Student: The target is the plasmid stabilization protein from Rhodospirillales: MLQIVYARDARKALRKIPKKTRDSILQKIDLIAQNPLRTDLDIKPLKGVSAHRLRVGQYRVIYTEDGIILDVLKVGPRGDVYDKL

The starting nanobody, numbered sequentially along its chain, is: QVQLVESGGGLVQPGGSLRLSCVASGFTFSTSSSDSMGWFRQAPGKEREGLSLINLGSGGSTSYSDSVKGRFTISRDNAKNTVYLQMNSLKPEDTAVYYCVAFRRVGFPLNTYWGQGTQVTVSS

Modelled complex:
Amino acid sequence: MLQIVYARDARKALRKIPKKTRDSILQKIDLIAQNPLRTDLDIKPLKGVSAHRLRVGQYRVIYTEDGIILDVLKVGPRGDVYDKL
Amino acid sequence: QVQLVESGGGLVQPGGSLRLSCVASGFTFSTSSSDSMGWFRQAPGKEREGLSLINLGSGGSTSYSDSVKGRFTISRDNAKNTVYLQMNSLKPEDTAVYYCVAFRRVGFPLNTYWGQGTQVTVSS
């Protein structure tokens, strides 16, 4: 089971998301931490970087994992999450 | 050079307490930091297990694994560049080598640094 680290931007974004949706996002992040190779979530690798995108409704979660840590880099609506990419 | 040095391990009876310390050098704890530090352990013949993390920046958010939640407390002292793990209500299954770890956001991906470990033995 991976330990989960949240980048500053991801923590700030999660605080602004309504609780019901935030809890759904957090639950799916926990599932990835338990088994990062699962195939039952909407996950795609990002091109050109060692990162993945999880889709939860209108929100995207950008994360990496290395077998030890699951690093949550960004959370946000479709447009916002890709702004710095 | 980033170095992490653990101390405070030893032999303790079940139900006892220990406080582990991890002194970091090669970087400074900062309230604007995006770095995290924490504790992992490894018992003989088992995989390394993450126990607790603390964000080194302002707010200092913490997390705990289910196996230690309510018994272990992570804390930090930025002036001393030190992270602590207070371990209470210790059980024989807590016997392991305990490692301090740092996850630094100096680039992408995170840089990970490990201490050498300190032995904790809980024995009746």
């Amino acid at each position: 089971m991976l330990q989960i680290v949240y980048a500053r931007d991801a923590r700030k974004a999660l605080r602004k998301i309504p609780k019901k949706t935030r809890d759904s996002i957090l639950q799916k992040i926990d599932l990835i931490a338990q088994n990062p190779l699962r195939t039952d979530l909407d996950i795609k690798p990002l091109k050109g970087v060692s990162a993945h995108r999880l889709r939860v409704g209108q929100y995207r979660v950008i994360y990496t994992e290395d077998g030890i840590i699951l690093d949550v880099l960004k959370v946000g609506p479709r447009g916002d999450v890709y702004d710095k990419l | 050079q980033v170095q992490l040095v653990e101390s405070g391990g030893g032999l303790v009876q079940p139900g006892g307490s220990l406080r582990l310390s991890c002194v970091a050098s090669g970087f400074t704890f900062s309230t604007s930091s995006s770095d995290s530090m924490g504790w992992f352990r490894q018992a003989p013949g088992k995989e390394r297990e993450g126990l607790s993390l603390i964000n080194l920046g302002s707010g200092g958010s913490t997390s705990y694994s289910d196996s230690v939640k309510g018994r272990f407390t992570i804390s930090r002292d930025n002036a001393k560049n030190t992270v602590y793990l207070q371990m209470n209500s210790l059980k024989p299954e807590d016997t392991a080598v305990y490692y301090c770890v740092a996850f630094r956001r100096v680039g992408f991906p995170l840089n990970t640094y490990w201490g050498q470990g300190t032995q904790v033995t809980v024995s009746s």

Tutor: Every structure and binding outcome here is a prediction, not a measurement.

Student: How does the binder fare with S36V in CDR1 plus R105F and L110R in CDR3?

Tutor: It probably underperforms the starting design, our reference. Originally, binder Ser36 grazes target Val5, Arg105 forms a salt bridge with target Asp71, and Leu110 rests against that same aspartate. The variant has no reliable placement on the target, and no single substitution can take the blame.

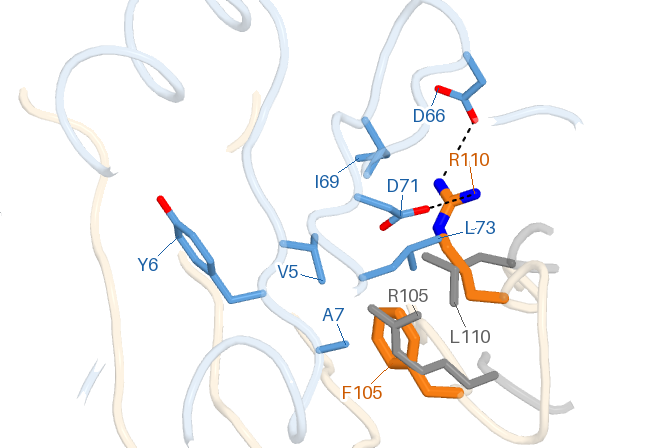
R105F and L110R near target Ala7, Ile69 and Asp71, with old side chains gray, new ones orange and target residues blue. Here and below, any dashes link polar atoms that lie close in one sampled model; the text goes by what most predictions agree on, which may be fewer bonds.

Student: Is R105Y alone affinity-enhancing, affinity-reducing or neutral?

Tutor: Strongly affinity-reducing, by prediction. Binder Arg105 lies against target Ala7 while pairing with Asp71, and with tyrosine no dependable complex emerges. Losing the positive charge opposite that carboxylate is a plausible cause.

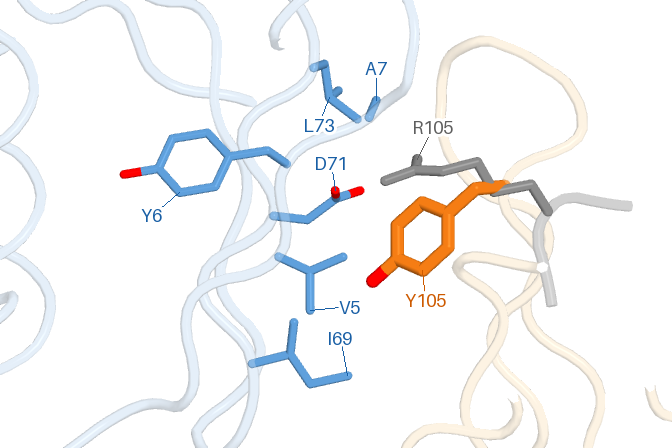
R105Y near target Ala7 and Asp71.

Student: True or false: with F108I in CDR3, the binder no longer binds as well as the reference.

Tutor: False; it is predicted to bind better and becomes the reference. Binder Phe108 contacts target Thr64 and Leu73, whereas isoleucine keeps only Leu73. A smaller aliphatic side chain may fit that leucine more comfortably, though the contacts alone don't explain the gain.

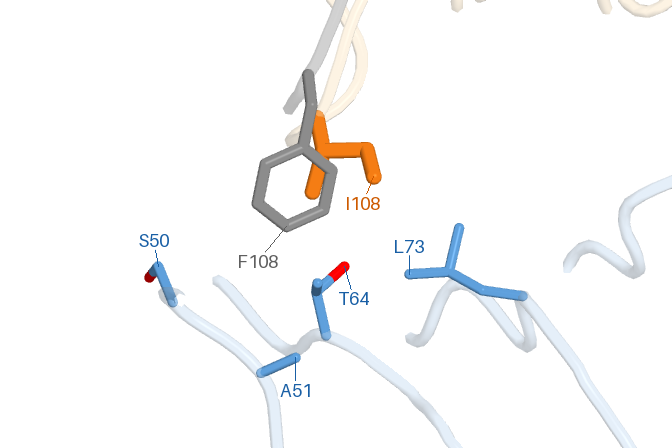
F108I near target Thr64 and Leu73.

Student: How does P109Q, next door, compare?

Tutor: It probably underperforms the reference. Binder Pro109 only brushes target Thr64, and glutamine finds no lasting partner. Elsewhere, binder Phe103 and Leu110 pick up target Val5, but Phe103 and Trp114 lose target Ile68, and Ile108 loses target Leu73. Proline restricts the backbone, so it may hold CDR3 in shape.

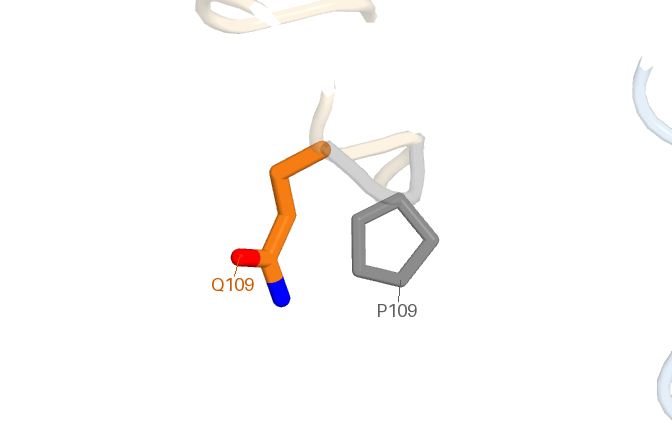
P109Q, with the old binder overlaid on the new pose and no target residue close enough to draw.

Student: How would you classify R105F by itself?

Tutor: As sharply reducing predicted affinity. The binder's arginine reaches target Ala7 and Asp71, but the phenylalanine variant cannot be placed with confidence. Its ring offers the carboxylate neither charge nor hydrogen bonds.

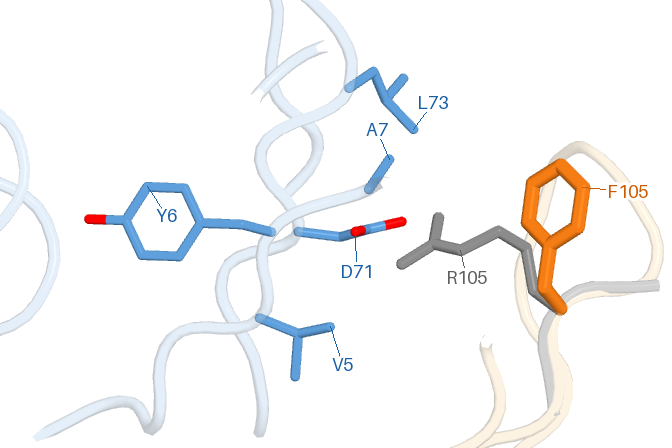
R105F, overlaid on the earlier pose, near target Ala7 and Asp71.

Student: True or false: combining S34R in CDR1, N55K in CDR2 and L110A weakens binding.

Tutor: True, it is expected to bind far less well. In the reference, binder Ser34 has no stable contact, Asn55 skims target Arg11, and Leu110 meets target Asp71. The variant has no convincing pose. Added positive charges may repel target Arg8 and Arg11, and alanine may remove packing, but this step cannot separate those effects.

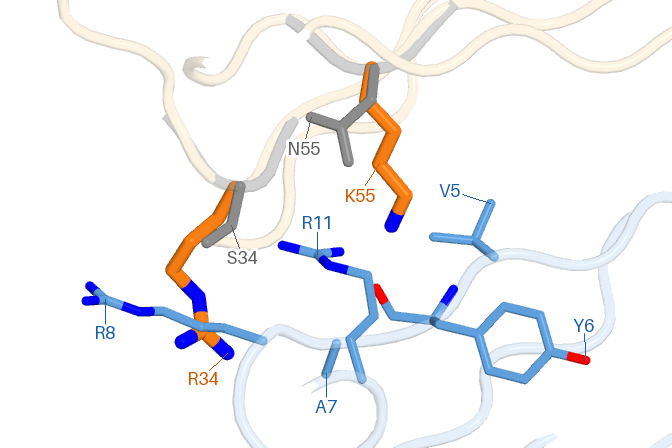
S34R and N55K, overlaid on the earlier pose, near target Arg8 and Arg11.

Student: What does L53I in CDR2 do?

Tutor: It probably outperforms the reference, and it is carried forward. Binder Leu53 only grazes target Gln3, Ile4 and Val5, while isoleucine settles against Gln3, although binder Phe103 loses target Ile68. Branching closer to the backbone may suit the surface of this target strand.

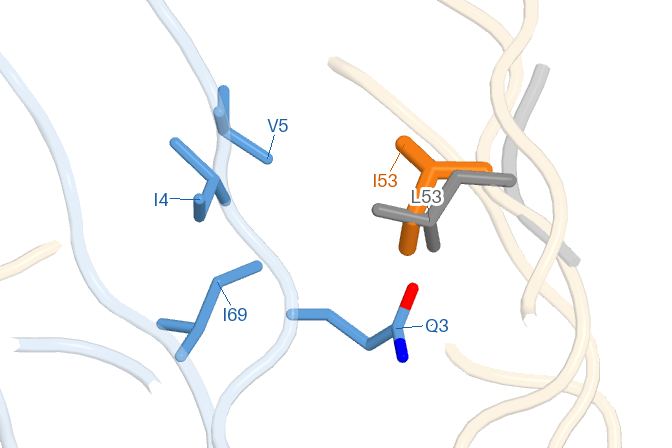
L53I near target Gln3, Ile4 and Val5.

Student: Does R105K enhance affinity, reduce it or leave it alone?

Tutor: It greatly reduces predicted affinity. Arginine's contacts with target Ala7 and Asp71 give way to an uncertain placement. Since lysine is also positive, charge alone seems insufficient. Arginine's reach and its flat guanidinium group, which can donate several hydrogen bonds, probably matter too.

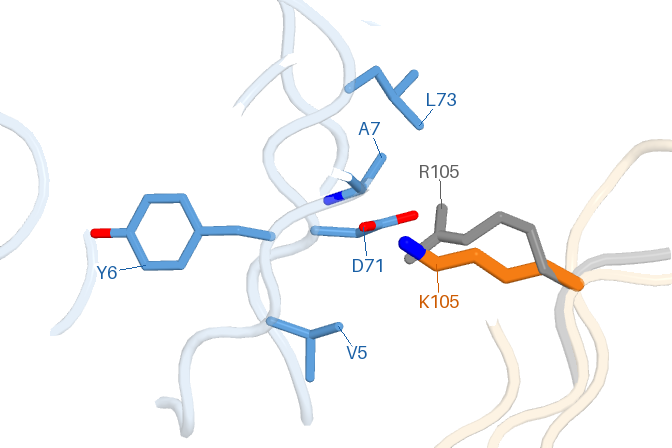
R105K, overlaid on the earlier pose, near target Ala7 and Asp71.

Student: True or false: with L110V, the binder falls short of the reference.

Tutor: True, its modelled binding is weaker. Binder Leu110 presses against target Asp71, while the shorter valine scarcely reaches Ile69 and Asp71. Binder Phe103 regains target Ile68, apparently without making up the difference.

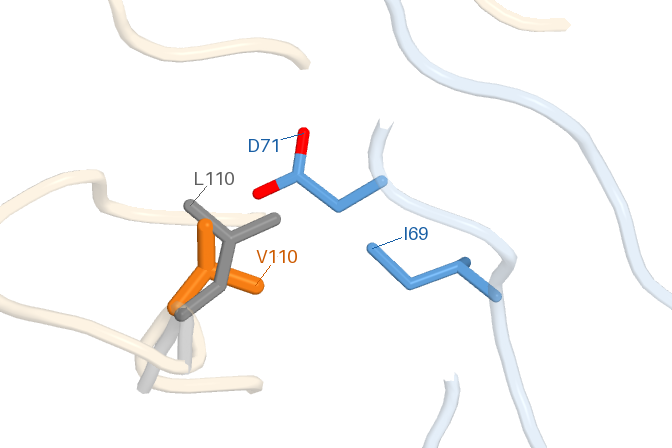
L110V near target Ile69 and Asp71.

Student: Evaluate N55Q in CDR2.

Tutor: It probably beats the reference, and takes its place. Binder Asn55 lightly touches target Tyr6 and Arg11, whereas glutamine hydrogen-bonds to the Tyr6 backbone and to Arg11. Binder Phe103 also recovers target Ile68. The extra methylene likely brings the amide within bonding distance.

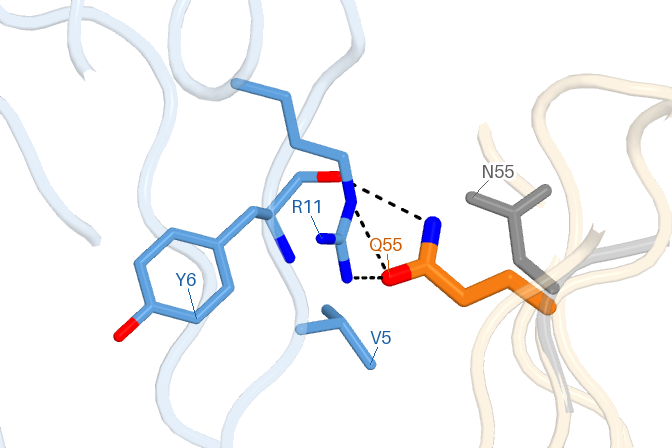
N55Q near target Tyr6 and Arg11.

Student: With binder Gln55 in place, how would you classify L110V?

Tutor: Strongly affinity-reducing, in the prediction. Binder Leu110 now contacts both target Ile69 and Asp71, and with valine no trustworthy pose remains. The penalty is larger than before, perhaps because leucine now contributes more packing.

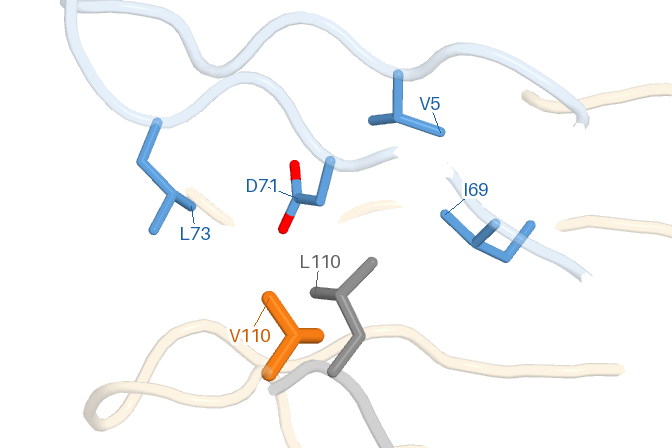
L110V near target Val5, Ile69 and Asp71.

Student: True or false: I53Y leaves the binder weaker than the reference.

Tutor: True, predicted binding is much weaker. Binder Ile53 sits against target Gln3, but tyrosine meets Val5 instead. The backbone hydrogen bond from binder framework Gly50 to target Gln3 disappears, as does binder Phe103's contact with target Ile68. The bulky ring may push the surfaces out of register.

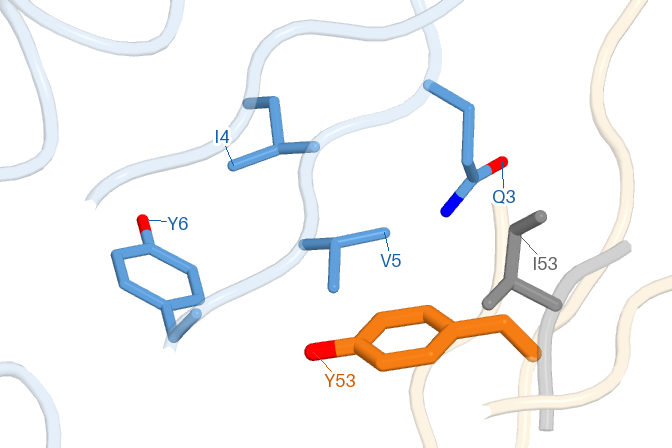
I53Y near target Gln3 and Val5.

Student: How does P109Q fare on the current reference?

Tutor: It probably underperforms by a wide margin. Binder Pro109's light touch on target Thr64 again has no steady replacement, and binder Phe103 loses target Ile68. These small contact changes don't explain so large a drop, though altered loop shape might.

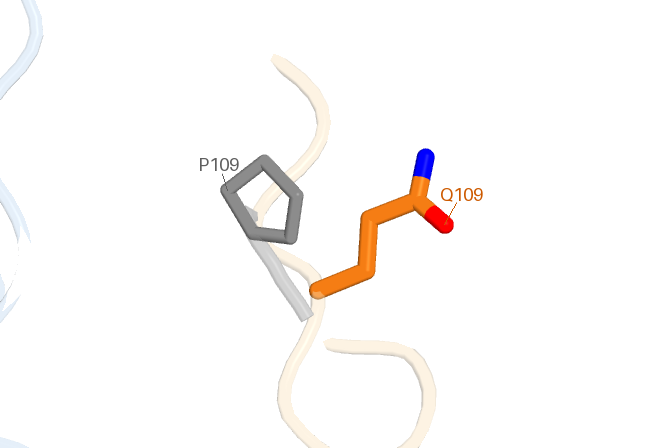
P109Q, with the old binder overlaid on the new pose and no target residue within drawing range.

Student: Which class does L110N fall into?

Tutor: Affinity-reducing, and the predicted loss is large. Leucine's packing against target Ile69 and Asp71 gives way to a poorly defined complex. Asparagine is shorter and polar, so, like valine, it may fail to supply enough nonpolar reach.

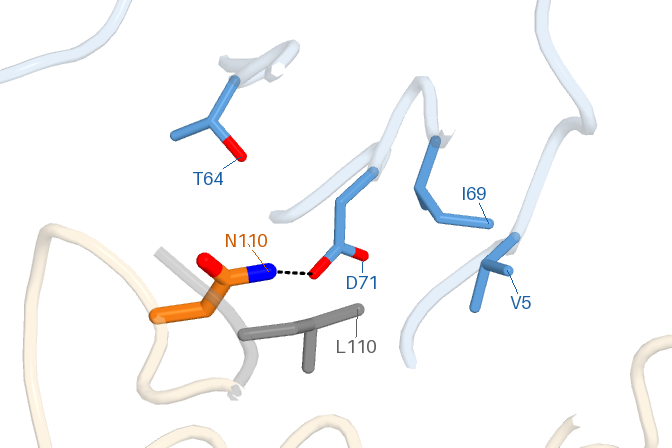
L110N near target Ile69 and Asp71.

Student: True or false: with S32E and S34D in CDR1 and F103W in CDR3, the binder no longer binds as well.

Tutor: False; it is predicted to bind better, and all three substitutions enter the reference. Neither serine has a lasting contact. Now binder Glu32 and Ser33 make backbone hydrogen bonds to target Arg8. Binder Asp34 nestles against target Ala7 and Arg8, hydrogen-bonds to the Arg8 backbone and forms a salt bridge with Arg11.

Binder Trp103 keeps phenylalanine's contact with target Ile69 but not Ile68, while binder Ile53 gains target Val5 and Ile108 gains target Val49. An acidic loop plausibly complements this basic helix, but the gain belongs to the combination.

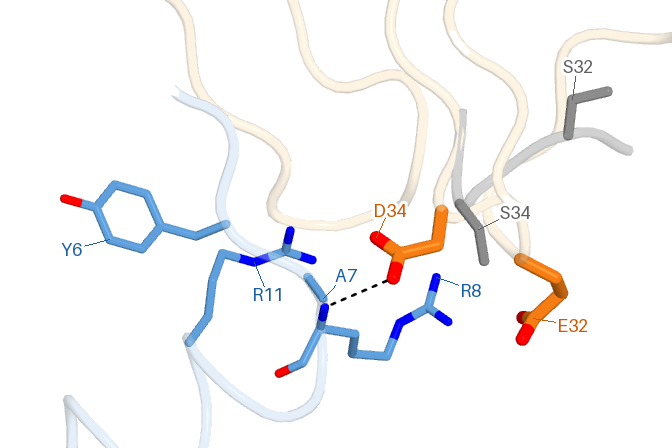
S32E and S34D near target Ala7, Arg8 and Arg11.

Student: How do I53L, Q55H and L110V together compare?

Tutor: They probably underperform the reference. Binder Leu53 keeps target Val5 but loses Gln3. Binder His55 contacts and hydrogen-bonds to target Arg11, giving up glutamine's Val5 contact and its bond to the Tyr6 backbone. Binder Val110 only grazes target Ile69 and Asp71, where leucine rests on Asp71. Valine is already unfavorable alone, so the other two substitutions' share is unclear.

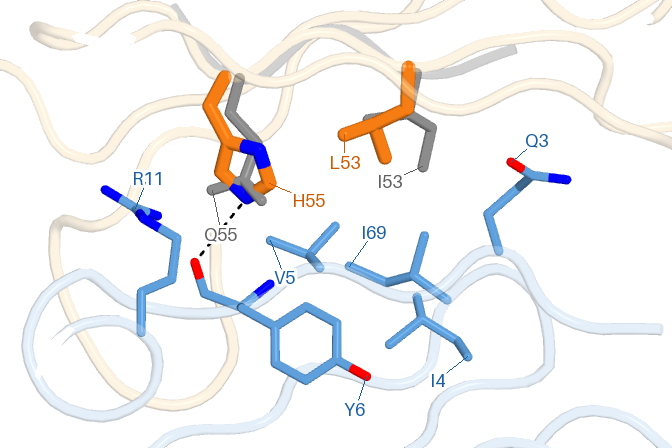
I53L and Q55H near target Gln3, Val5, Tyr6 and Arg11.

Student: Classify D34W.

Tutor: Heavily affinity-reducing, as modelled. Tryptophan still touches target Ala7 and Arg8 but loses aspartate's Arg11 salt bridge and its bond to the Arg8 backbone. Binder Ser33 and Gly50 lose their hydrogen bonds and Ile108 loses target Val49, although binder Leu110 gains target Ile69. This step suggests that bulk cannot replace the small carboxylate.

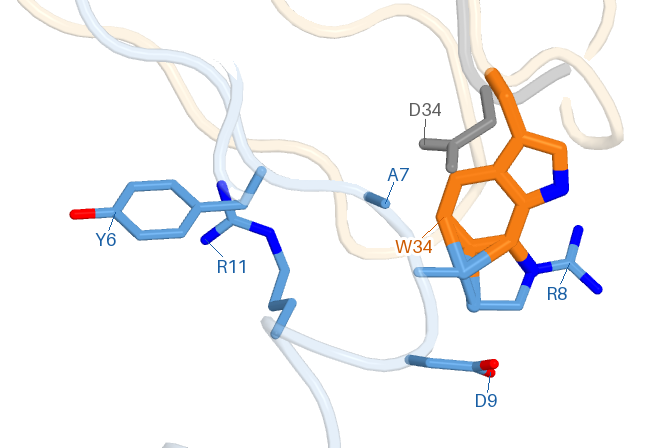
D34W near target Ala7, Arg8 and Arg11.

Student: True or false: D34Y, I53L and I108L together weaken binding.

Tutor: True, and the computed loss is large. Binder Tyr34 touches and hydrogen-bonds to target Arg8, but the Arg11 salt bridge is gone. Binder Leu53 keeps target Gln3 and Val5, while Leu108 retains target Leu73 without Val49. Binder Glu32, Ser33 and Gly50 lose their backbone hydrogen bonds, though Trp103 gains target Ile68 and Leu110 gains target Ile69. Losing the aspartate likely contributes, as with D34W.

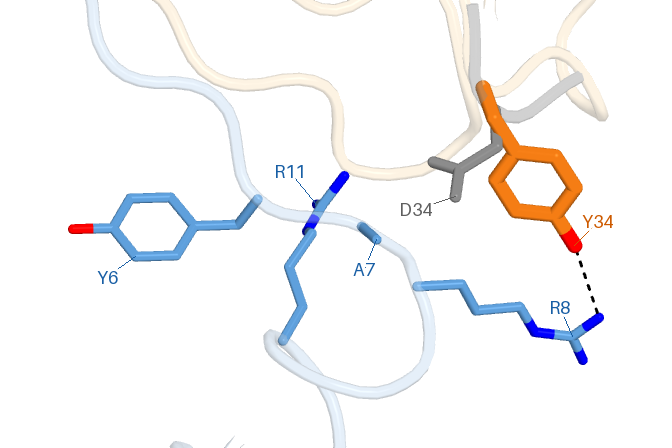
D34Y near target Arg8 and Arg11.

Student: How does T112V in CDR3 affect the binder?

Tutor: It probably underperforms the reference. Threonine and valine both just skim target Asp66, and binder framework Phe40 loses target Gln3. A hydroxyl may suit that acidic neighbor better than a methyl, but the contacts offer little explanation.

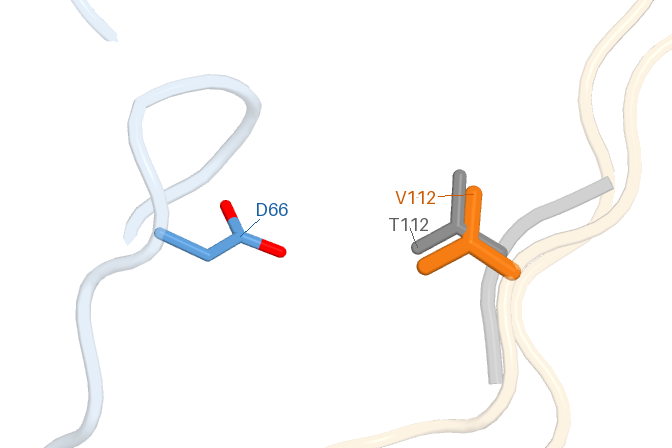
T112V near target Asp66.

Student: Which design comes out best overall?

Tutor: The one carrying S32E, S34D, L53I, N55Q, F103W and F108I. It is predicted to bind far better than the start, with a confidently modelled interface: QVQLVESGGGLVQPGGSLRLSCVASGFTFSTESDDSMGWFRQAPGKEREGLSIIQLGSGGSTSYSDSVKGRFTISRDNAKNTVYLQMNSLKPEDTAVYYCVAWRRVGIPLNTYWGQGTQVTVSS

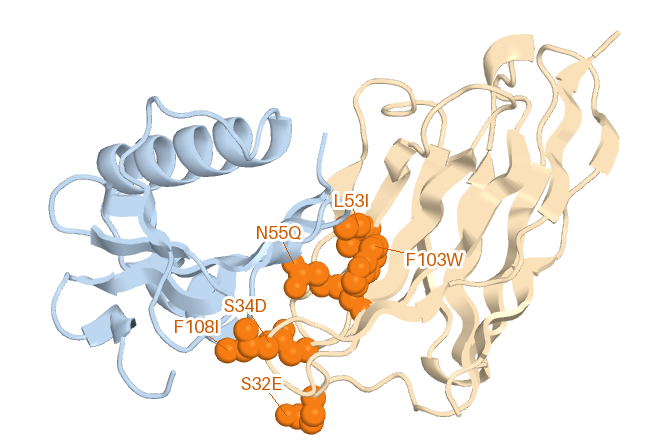
The whole final complex, with the target pale blue, the binder pale orange and side chains that differ from the start as orange spheres.

Student: What does this target want from a binder?

Tutor: The predictions favor two charge pairs: binder Arg105 with target Asp71, and binder Asp34 with target Arg11, supported by CDR1 backbone bonds to target Arg8. Along the target strand from Gln3 to Tyr6, they favor a compact, branched Ile53 and the long amide of Gln55 on the binder, alongside framework Phe40 and Gly50.

They also favor well-fitted nonpolar packing: binder Ile108 against target Val49 and Leu73, Leu110 against target Asp71, an aromatic at 103 against target Ile69, and framework Trp114 against target Ile68. Binder Pro109 and Thr112 seem worth keeping despite their faint contacts. The binder changes to avoid, by these predictions, are replacing Arg105, even with lysine, shortening Leu110, and putting large rings at 34 or 53.